# Nanobody interface changes against lipopolysaccharide heptosyltransferase I

The target is lipopolysaccharide heptosyltransferase I from Neisseriaceae, and the sequence used may represent one domain of it. The site consists mainly of β-strands, with adjoining loops and a short helical stretch. The binder is a 120-residue nanobody (VHH).

Target sequence: MLSEATPIIRTIKIPPGFTPPENNYPHYRLLPVQTETGRFYCLFFYVTSKDFLILEPKIKRHLAIGKLAEFLKTATYTVYETVYE

Starting nanobody: QVQLVETGGGLVQAGGSLRLSCAASGNTFSRLNLGWFRQAPGKQRELVAAIFTSGSIYYADSVKGRFTISRDNTKGSVYLQMNSLKPEDTAVYYCAATYRSSEYEISLYWGRGTQVTVSS

In silico complex, binder last:
Amino acid sequence: MLSEATPIIRTIKIPPGFTPPENNYPHYRLLPVQTETGRFYCLFFYVTSKDFLILEPKIKRHLAIGKLAEFLKTATYTVYETVYE
Amino acid sequence: QVQLVETGGGLVQAGGSLRLSCAASGNTFSRLNLGWFRQAPGKQRELVAAIFTSGSIYYADSVKGRFTISRDNTKGSVYLQMNSLKPEDTAVYYCAATYRSSEYEISLYWGRGTQVTVSS
Repeated sequence: MLSEATPIIRTIKIPPGFTPPENNYPHYRLLPVQTETGRFYCLFFYVTSKDFLILEPKIKRHLAIGKLAEFLKTATYTVYETVYE
Repeated sequence: QVQLVETGGGLVQAGGSLRLSCAASGNTFSRLNLGWFRQAPGKQRELVAAIFTSGSIYYADSVKGRFTISRDNTKGSVYLQMNSLKPEDTAVYYCAATYRSSEYEISLYWGRGTQVTVSS
């Protein structure tokens, strides 16, 4: 069980060759994350192709979709999902 | 490793101001994309403001015109000046950093948070 006082540190692997789009900013992005316990997603918020933050480092897809639905009630941002082959 | 420590939270009357500070340890500060997030009880965590290595700045609509984010690369600190505070701004405020360590690796760091309470 995580201590509420412990900082959270995560390292996320990006697929080789990923290139963010030239337009449609800001946008959200779901990036698949492989773990031993299953597939999760990292939820990104991009302001430009080089300016981004991680909103959720490890989240199940259906939960991420629910969170995005709330965000999109007040915003018209594009959502991208990176496909990992 | 990066450690993030927030200070400056507290109790303030509506209409008042607070300045949050986040000290980042480590020698990679200038390469951090930095953000302030907040989470009120029973609500989802939300991005409030961000300042990027490019110099670009983002604000959530709910705080535009009232909050100002800034950074001091020499001190390794990021700040959130919060003016015209409303009870709706009550939350735990978290400093967070995203760092691209290589073409294929991104690290996320979170602080422990600081409580901001705005009374009516």

All structures and binding effects described here are computational predictions, with no experimental measurements behind them. Residues are numbered sequentially along each chain, not by an antibody scheme.

In the starting model, binder CDR3 runs alongside target residues 8–14, pairing backbone to backbone. CDR1, CDR2 and part of the framework meet target residues 45–55. Both chains have a phenylalanine at position 52. Every change is made in the binder and compared with the parent sequence, the best design up to that point.

## Trial 1: F52K

F52K, in CDR2, is predicted to be severely damaging. The original ring rests against target V47, D51 and F52, whereas the lysine variant yields no reliable model of the complex. Although lysine could in principle pair with target D51, the result suggests that a flexible, charged chain cannot replace the broad nonpolar surface of the ring.

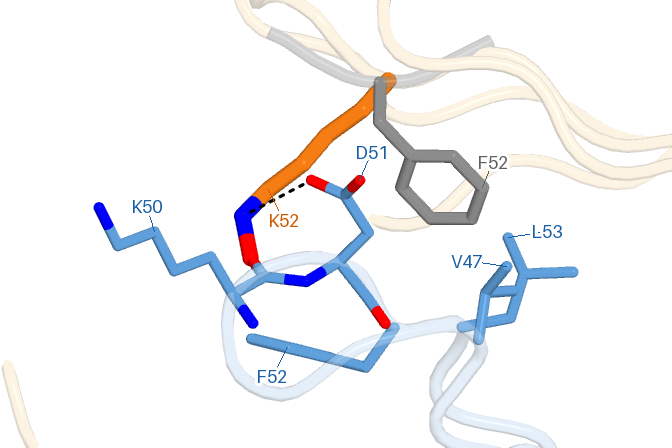
F52K beside target V47, K50, D51, F52 and L53, with the old side chain in gray, the new one in orange and target residues in blue. Dashes in these pictures mark polar contacts in a single prediction; only those that persist from model to model count as bonds in the text.

## Trial 2: S56R/S107E

S56R/S107E ranks higher and becomes the parent sequence. In CDR2, S56 donates a hydrogen bond to target D51; arginine forms a salt bridge there and also lies against target V47 and T48. CDR3 position 107 only grazes target R10 and T11, as either serine or glutamate. The contacts point toward R56 as the source of the gain, but neither change is tested alone.

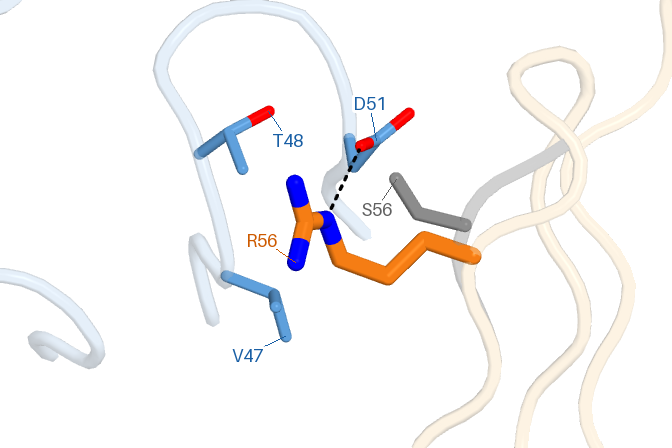
S56R with target V47, T48 and D51.

## Trial 3: F52W/R100V

F52W/R100V is predicted to bind worse. Tryptophan keeps the contacts with target V47, D51, F52 and L53 and adds a hydrogen bond to the target F52 backbone. In CDR3, V100 settles against target F52, which R100 only brushes. However, binder N33 loses its hydrogen bond to that backbone, and binder T98 loses contact with target F52 and L53. The new contacts may come at the expense of existing ones, though this trial cannot say which change is responsible.

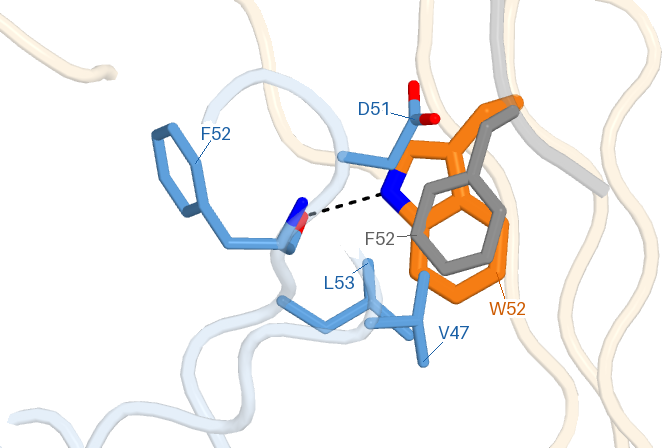
F52W with target V47, D51, F52 and L53.

## Trial 4: L108N

L108N, in CDR3, is predicted to be advantageous and joins S56R/S107E in the parent sequence. Asparagine preserves the backbone pairing with target R10 and the contact with I54, but gives up leucine's contact with target P57. Elsewhere, binder framework residue R45 gains a hydrogen bond to the target L55 backbone. A small shift in how the binder sits may be involved, since the local contacts alone do not explain the improvement.

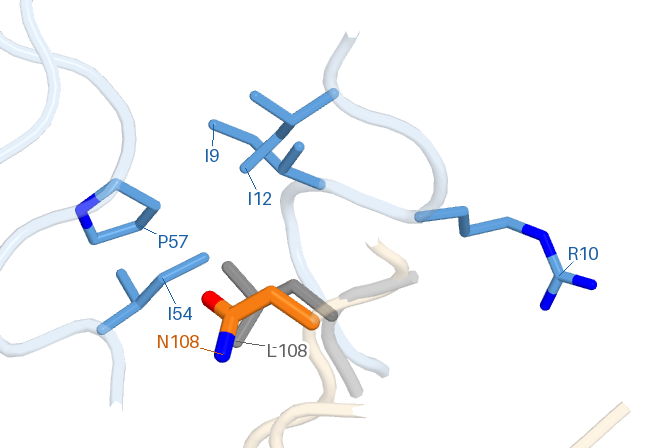
L108N with target I9, R10, I12, I54 and P57.

## Trial 5: R100Y/Y104F

The CDR3 pair R100Y/Y104F is predicted to be tolerated, without improving on the parent. Tyrosine at 100 touches target F52, as arginine does in the current parent. F104 retains the backbone pairing with target I14 but lacks the tyrosine's side-chain contacts with I14 and P16 and its hydrogen bond to the target G17 backbone. Those peripheral contacts appear to contribute little, unless Y100 offsets their loss.

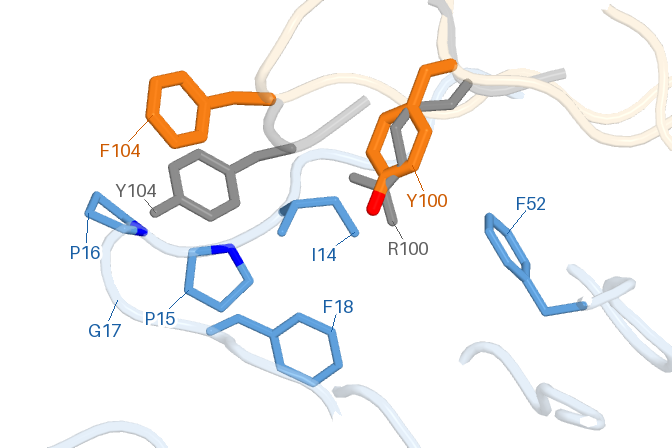
Y104F and R100Y with target I14, P15, P16, G17, F18 and F52.

## Trial 6: T98V/N108Y

T98V/N108Y, also in CDR3, ranks level with the parent and is not retained. Valine matches threonine's shape and still meets target F52, L53 and I54, but has no hydroxyl to bond to the I54 backbone. Y108 keeps the pairing with target R10, spreads over I9, R10, I12, I54 and P57, and hydrogen-bonds to the I9 backbone. This larger footprint brings no net predicted benefit in this combination.

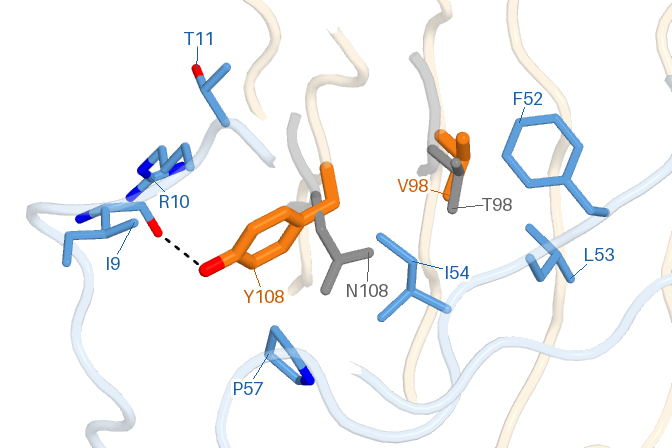
N108Y and T98V with target I9, R10, T11, F52, L53, I54 and P57.

## Trial 7: F52K/N108V

F52K/N108V is predicted to bind far worse. The parent's ring at 52 contacts target V47, D51, F52 and L53, and its N108 contacts target R10 and I54; the variant has no dependable bound arrangement to compare. F52K alone has a similar effect in trial 1 and is probably sufficient here, so little can be concluded about valine at 108.

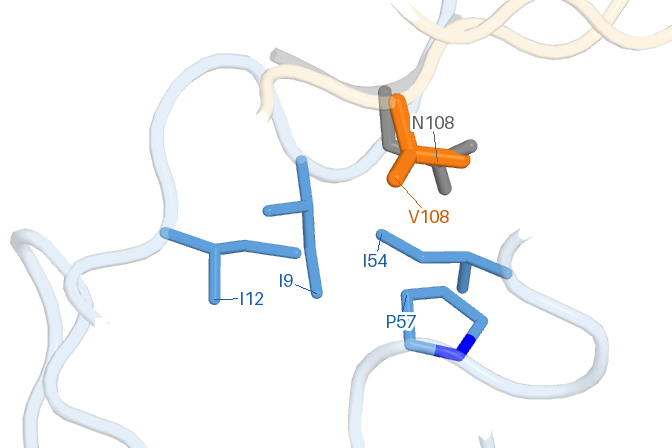
N108V, laid onto the earlier design's pose, with target I9, I12, I54 and P57.

## Trial 8: R100Q

R100Q is predicted to be harmless but offers no gain, so the parent stands. Glutamine lies against target F52 much as arginine does. Together with the tyrosine in trial 5, this suggests that the contact needs some side-chain surface but not a positive charge.

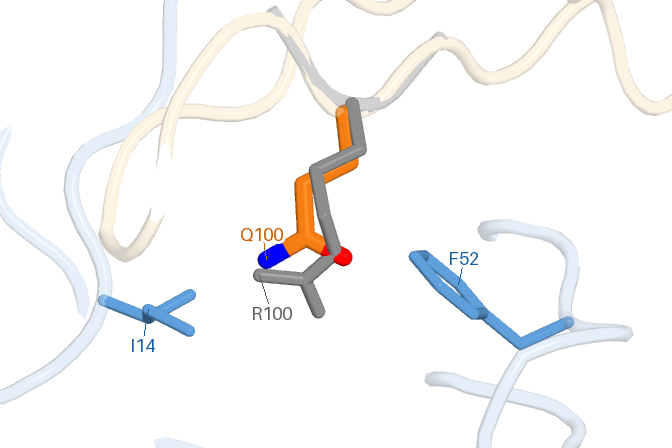
R100Q with target I14 and F52.

## Trial 9: L34W/I106Y

L34W/I106Y ranks lower. CDR1 position 34 makes only marginal contact with target L53 before and after. In CDR3, I106 pairs with the target I12 backbone and nestles among target I14, F44 and F52. Tyrosine still reaches F44 and F52 but loses both the backbone pairing and the I14 contact. Its bulk may push CDR3 away from the target strand, although tryptophan at 34 could also disturb the nanobody's own core.

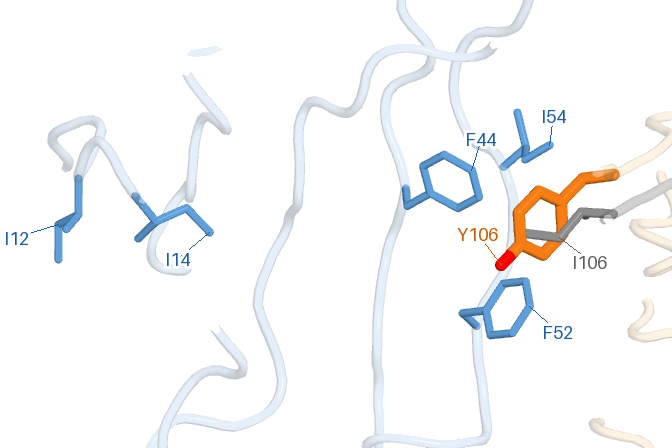
I106Y with target I12, I14, F44, F52 and I54.

## Trial 10: F52W

On its own, F52W is predicted to be tolerated, with no advantage that would carry it forward. The indole keeps all of phenylalanine's contacts, extends to target F45 and hydrogen-bonds to the target F52 backbone. The site therefore seems to accommodate a larger aromatic ring. The decline in trial 3 more likely reflects R100V or the combination, though the parent then still carried L108.

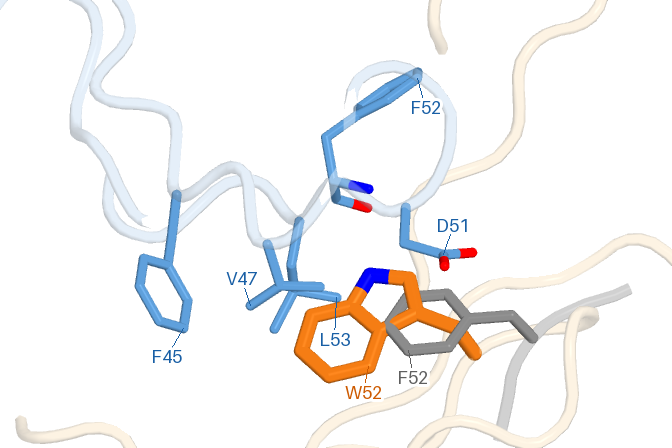
F52W with target F45, V47, D51, F52 and L53.

## Trial 11: T98A

T98A leaves predicted binding about the same, and the parent is kept. Alanine still touches target F52 and L53 but loses both the side-chain contact and the hydrogen bond with target I54. Meanwhile, binder E107 gains a hydrogen bond and closer contact with target T11. The threonine hydroxyl appears dispensable, consistent with trial 6.

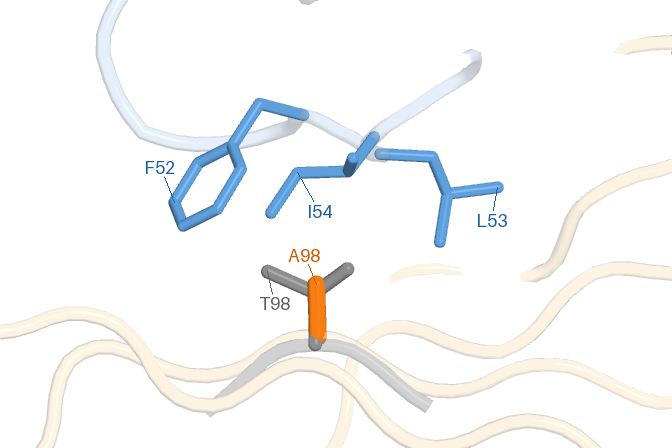
T98A with target F52, L53 and I54.

## Trial 12: G35W/E107W

G35W/E107W is predicted to be very harmful. In the parent, G35 of CDR1 lies just within reach of target L53, and E107 skims target R10 and T11. With both tryptophans, no convincing complex emerges. Sparse contact need not mean free space: a large ring replacing glycine could crowd the target strand or the binder's own residues. The effect of E107W cannot be separated from this.

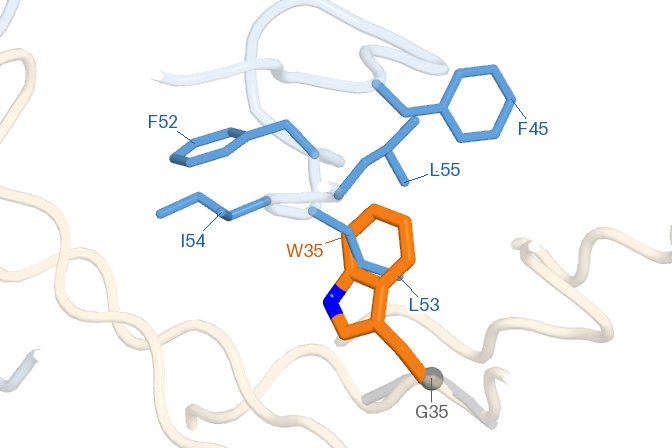
G35W, laid onto the earlier design's pose, with target F45, F52, L53, I54 and L55.

## Trial 13: F52N/Y104I

F52N/Y104I ranks far lower. The variant cannot be placed reliably on the target, so the fate of Y104's contacts with target I14, P16 and G17 is unknown. Asparagine is small and polar, and probably cannot cover target V47, F52 and L53 as the ring does. That reading agrees with the lysine variants, but Y104I may also contribute.

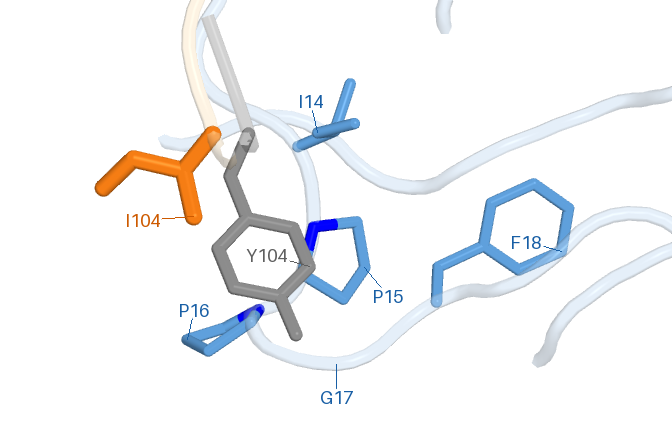
Y104I with target I14, P15, P16, G17 and F18.

## Trial 14: I106L

I106L is predicted to be neutral and is not adopted. Leucine reproduces the backbone pairing with target I12 and the contacts with target I14, F44 and F52. This hydrophobic patch appears to accept either branching pattern in an aliphatic side chain of this size, whereas the tyrosine in trial 9 keeps only part of the arrangement.

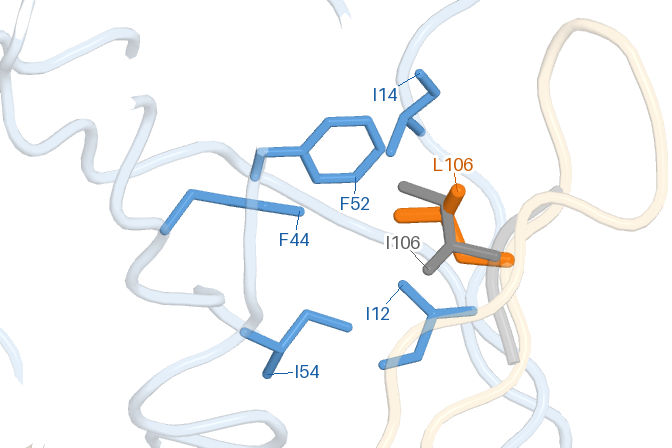
I106L with target I12, I14, F44, F52 and I54.

## Trial 15: F52Y

F52Y ranks alongside the parent, which remains in place. Tyrosine covers target V47, D51, F52 and L53 just as phenylalanine does, and its hydroxyl finds no hydrogen-bond partner on the target. With phenylalanine, tryptophan and tyrosine performing similarly, the aromatic surface is probably the feature that matters.

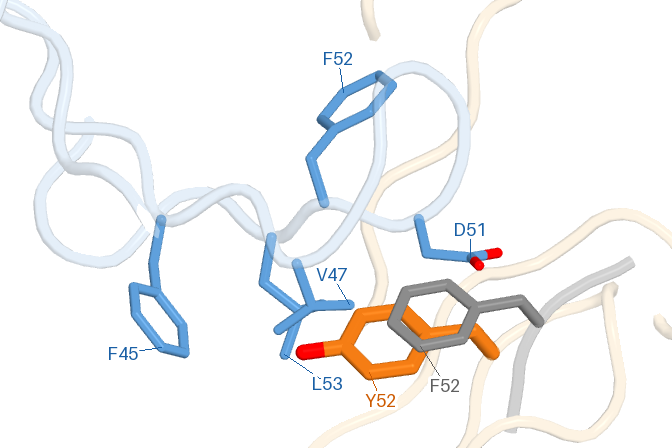
F52Y with target F45, V47, D51, F52 and L53.

## Trial 16: F52L/E107D

F52L/E107D is predicted to be harmful. Leucine maintains contact with target V47 and D51 but no longer reaches target F52 or L53. D107 gains a hydrogen bond to target T11, while binder R45 loses its bond to the target L55 backbone. Hydrophobicity without a ring may be insufficient at 52, although the aspartate's share in the outcome is unresolved.

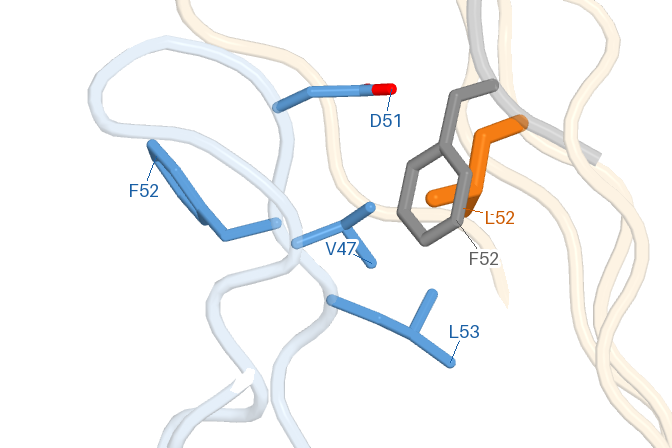
F52L with target V47, D51, F52 and L53.

## Trial 17: T98E

With T98E, the nanobody is predicted to bind worse. Glutamate keeps the contacts with target L53 and I54, including a hydrogen bond to the I54 backbone, but loses target F52. Binder N33 also loses its hydrogen bond to the target F52 backbone. Since alanine and valine are accommodated here, the likely cost is a longer, charged side chain in tight, largely nonpolar surroundings.

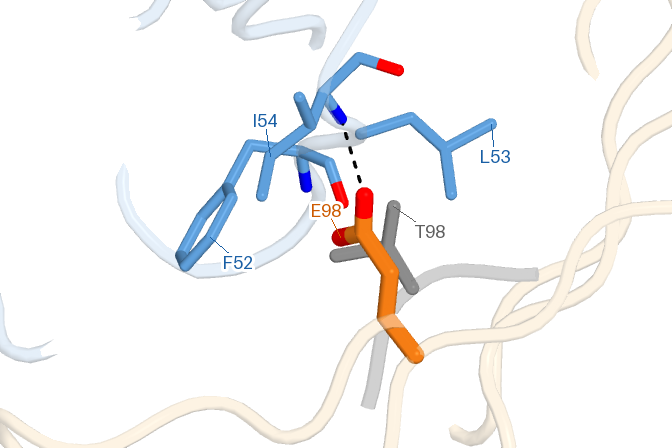
T98E with target F52, L53 and I54.

## Trial 18: N33Y/T53R

N33Y/T53R ranks far below the parent. In CDR1, N33 hydrogen-bonds to the target F52 backbone and touches L53; tyrosine instead bonds to the target K50 backbone and lies across K50, D51 and F52. CDR2 position 53 stays at the fringe of target D51, with no salt bridge from the arginine. Binder T98 and R45 lose their hydrogen bonds to the target I54 and L55 backbones. The added bulk may unseat the binder along this strand, but neither change is isolated.

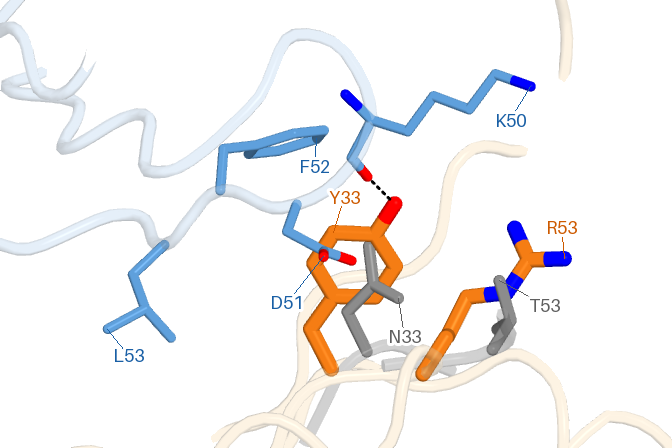
N33Y and T53R with target K50, D51, F52 and L53.

## Trial 19: I57T/T98V

I57T/T98V is predicted to bind better and is carried forward. CDR2 position 57 has no persistent target contact as either residue. V98 retains contact with target F52, L53 and I54 without threonine's hydrogen bond, while binder L47 and F52 lose contact with target L53. Valine plausibly suits these nonpolar neighbors, but it brings no net gain alongside N108Y in trial 6. The contacts do not explain the improvement, and an indirect effect of I57T remains possible.

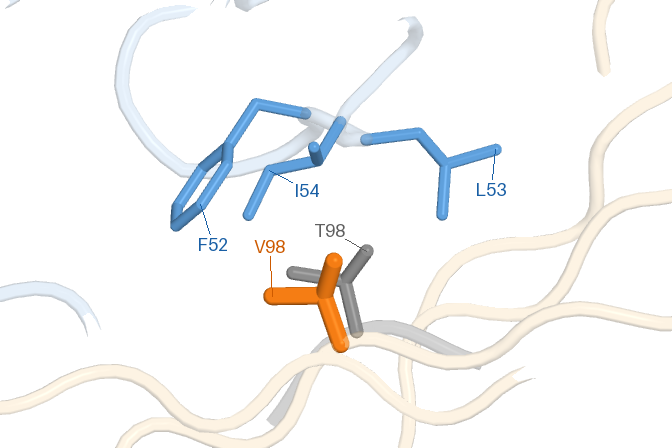
T98V with target F52, L53 and I54.

## Final design and target preferences

The best design carries S56R/I57T/T98V/S107E/L108N. It ranks far higher than the starting nanobody, and its interface is predicted with confidence.

Final nanobody: QVQLVETGGGLVQAGGSLRLSCAASGNTFSRLNLGWFRQAPGKQRELVAAIFTSGRTYYADSVKGRFTISRDNTKGSVYLQMNSLKPEDTAVYYCAAVYRSSEYEIENYWGRGTQVTVSS

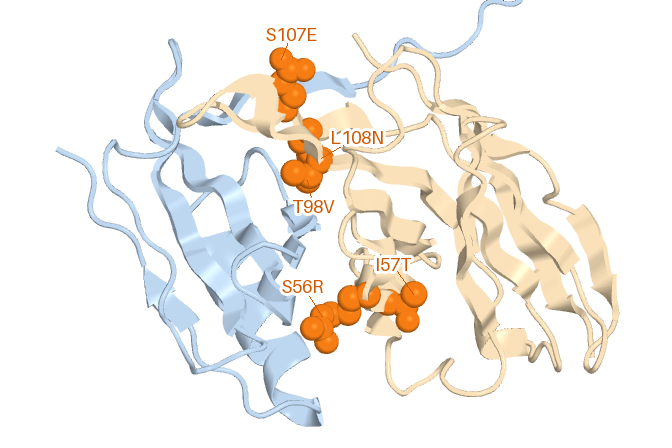
The final complex, with the target in pale blue, the binder in pale orange and side chains that differ from the start as orange spheres.

The predictions favor a binder whose CDR3 pairs with the target's exposed strand, joining binder positions 104, 106, 108 and 110 to the backbones of target I14, I12, R10 and I8. Position 106 suits isoleucine or leucine against target I14, F44 and F52. At 108, asparagine is preferred to leucine, while glutamine can replace arginine at 100.

Around target residues 45–55, the models favor an aromatic ring at binder 52 and a small, uncharged side chain at 98. Arginine at 56, introduced together with E107, joins binder S54 in engaging target D51, and binder N33 hydrogen-bonds to the nearby target backbone. Framework residues F37, Q44, R45 and L47, along with Y58 of CDR2, complete this side of the modelled interface, though none is varied here.

The predictions argue most directly against lysine at 52 and glutamate at 98. Asparagine or leucine at 52 and bulky aromatics at 33, 34, 35, 106 or 107 also warrant caution, but that evidence comes only from paired changes. Overall, the models favor preserving the backbone pairing and the close hydrophobic fit around target F52 over adding contacts through larger side chains.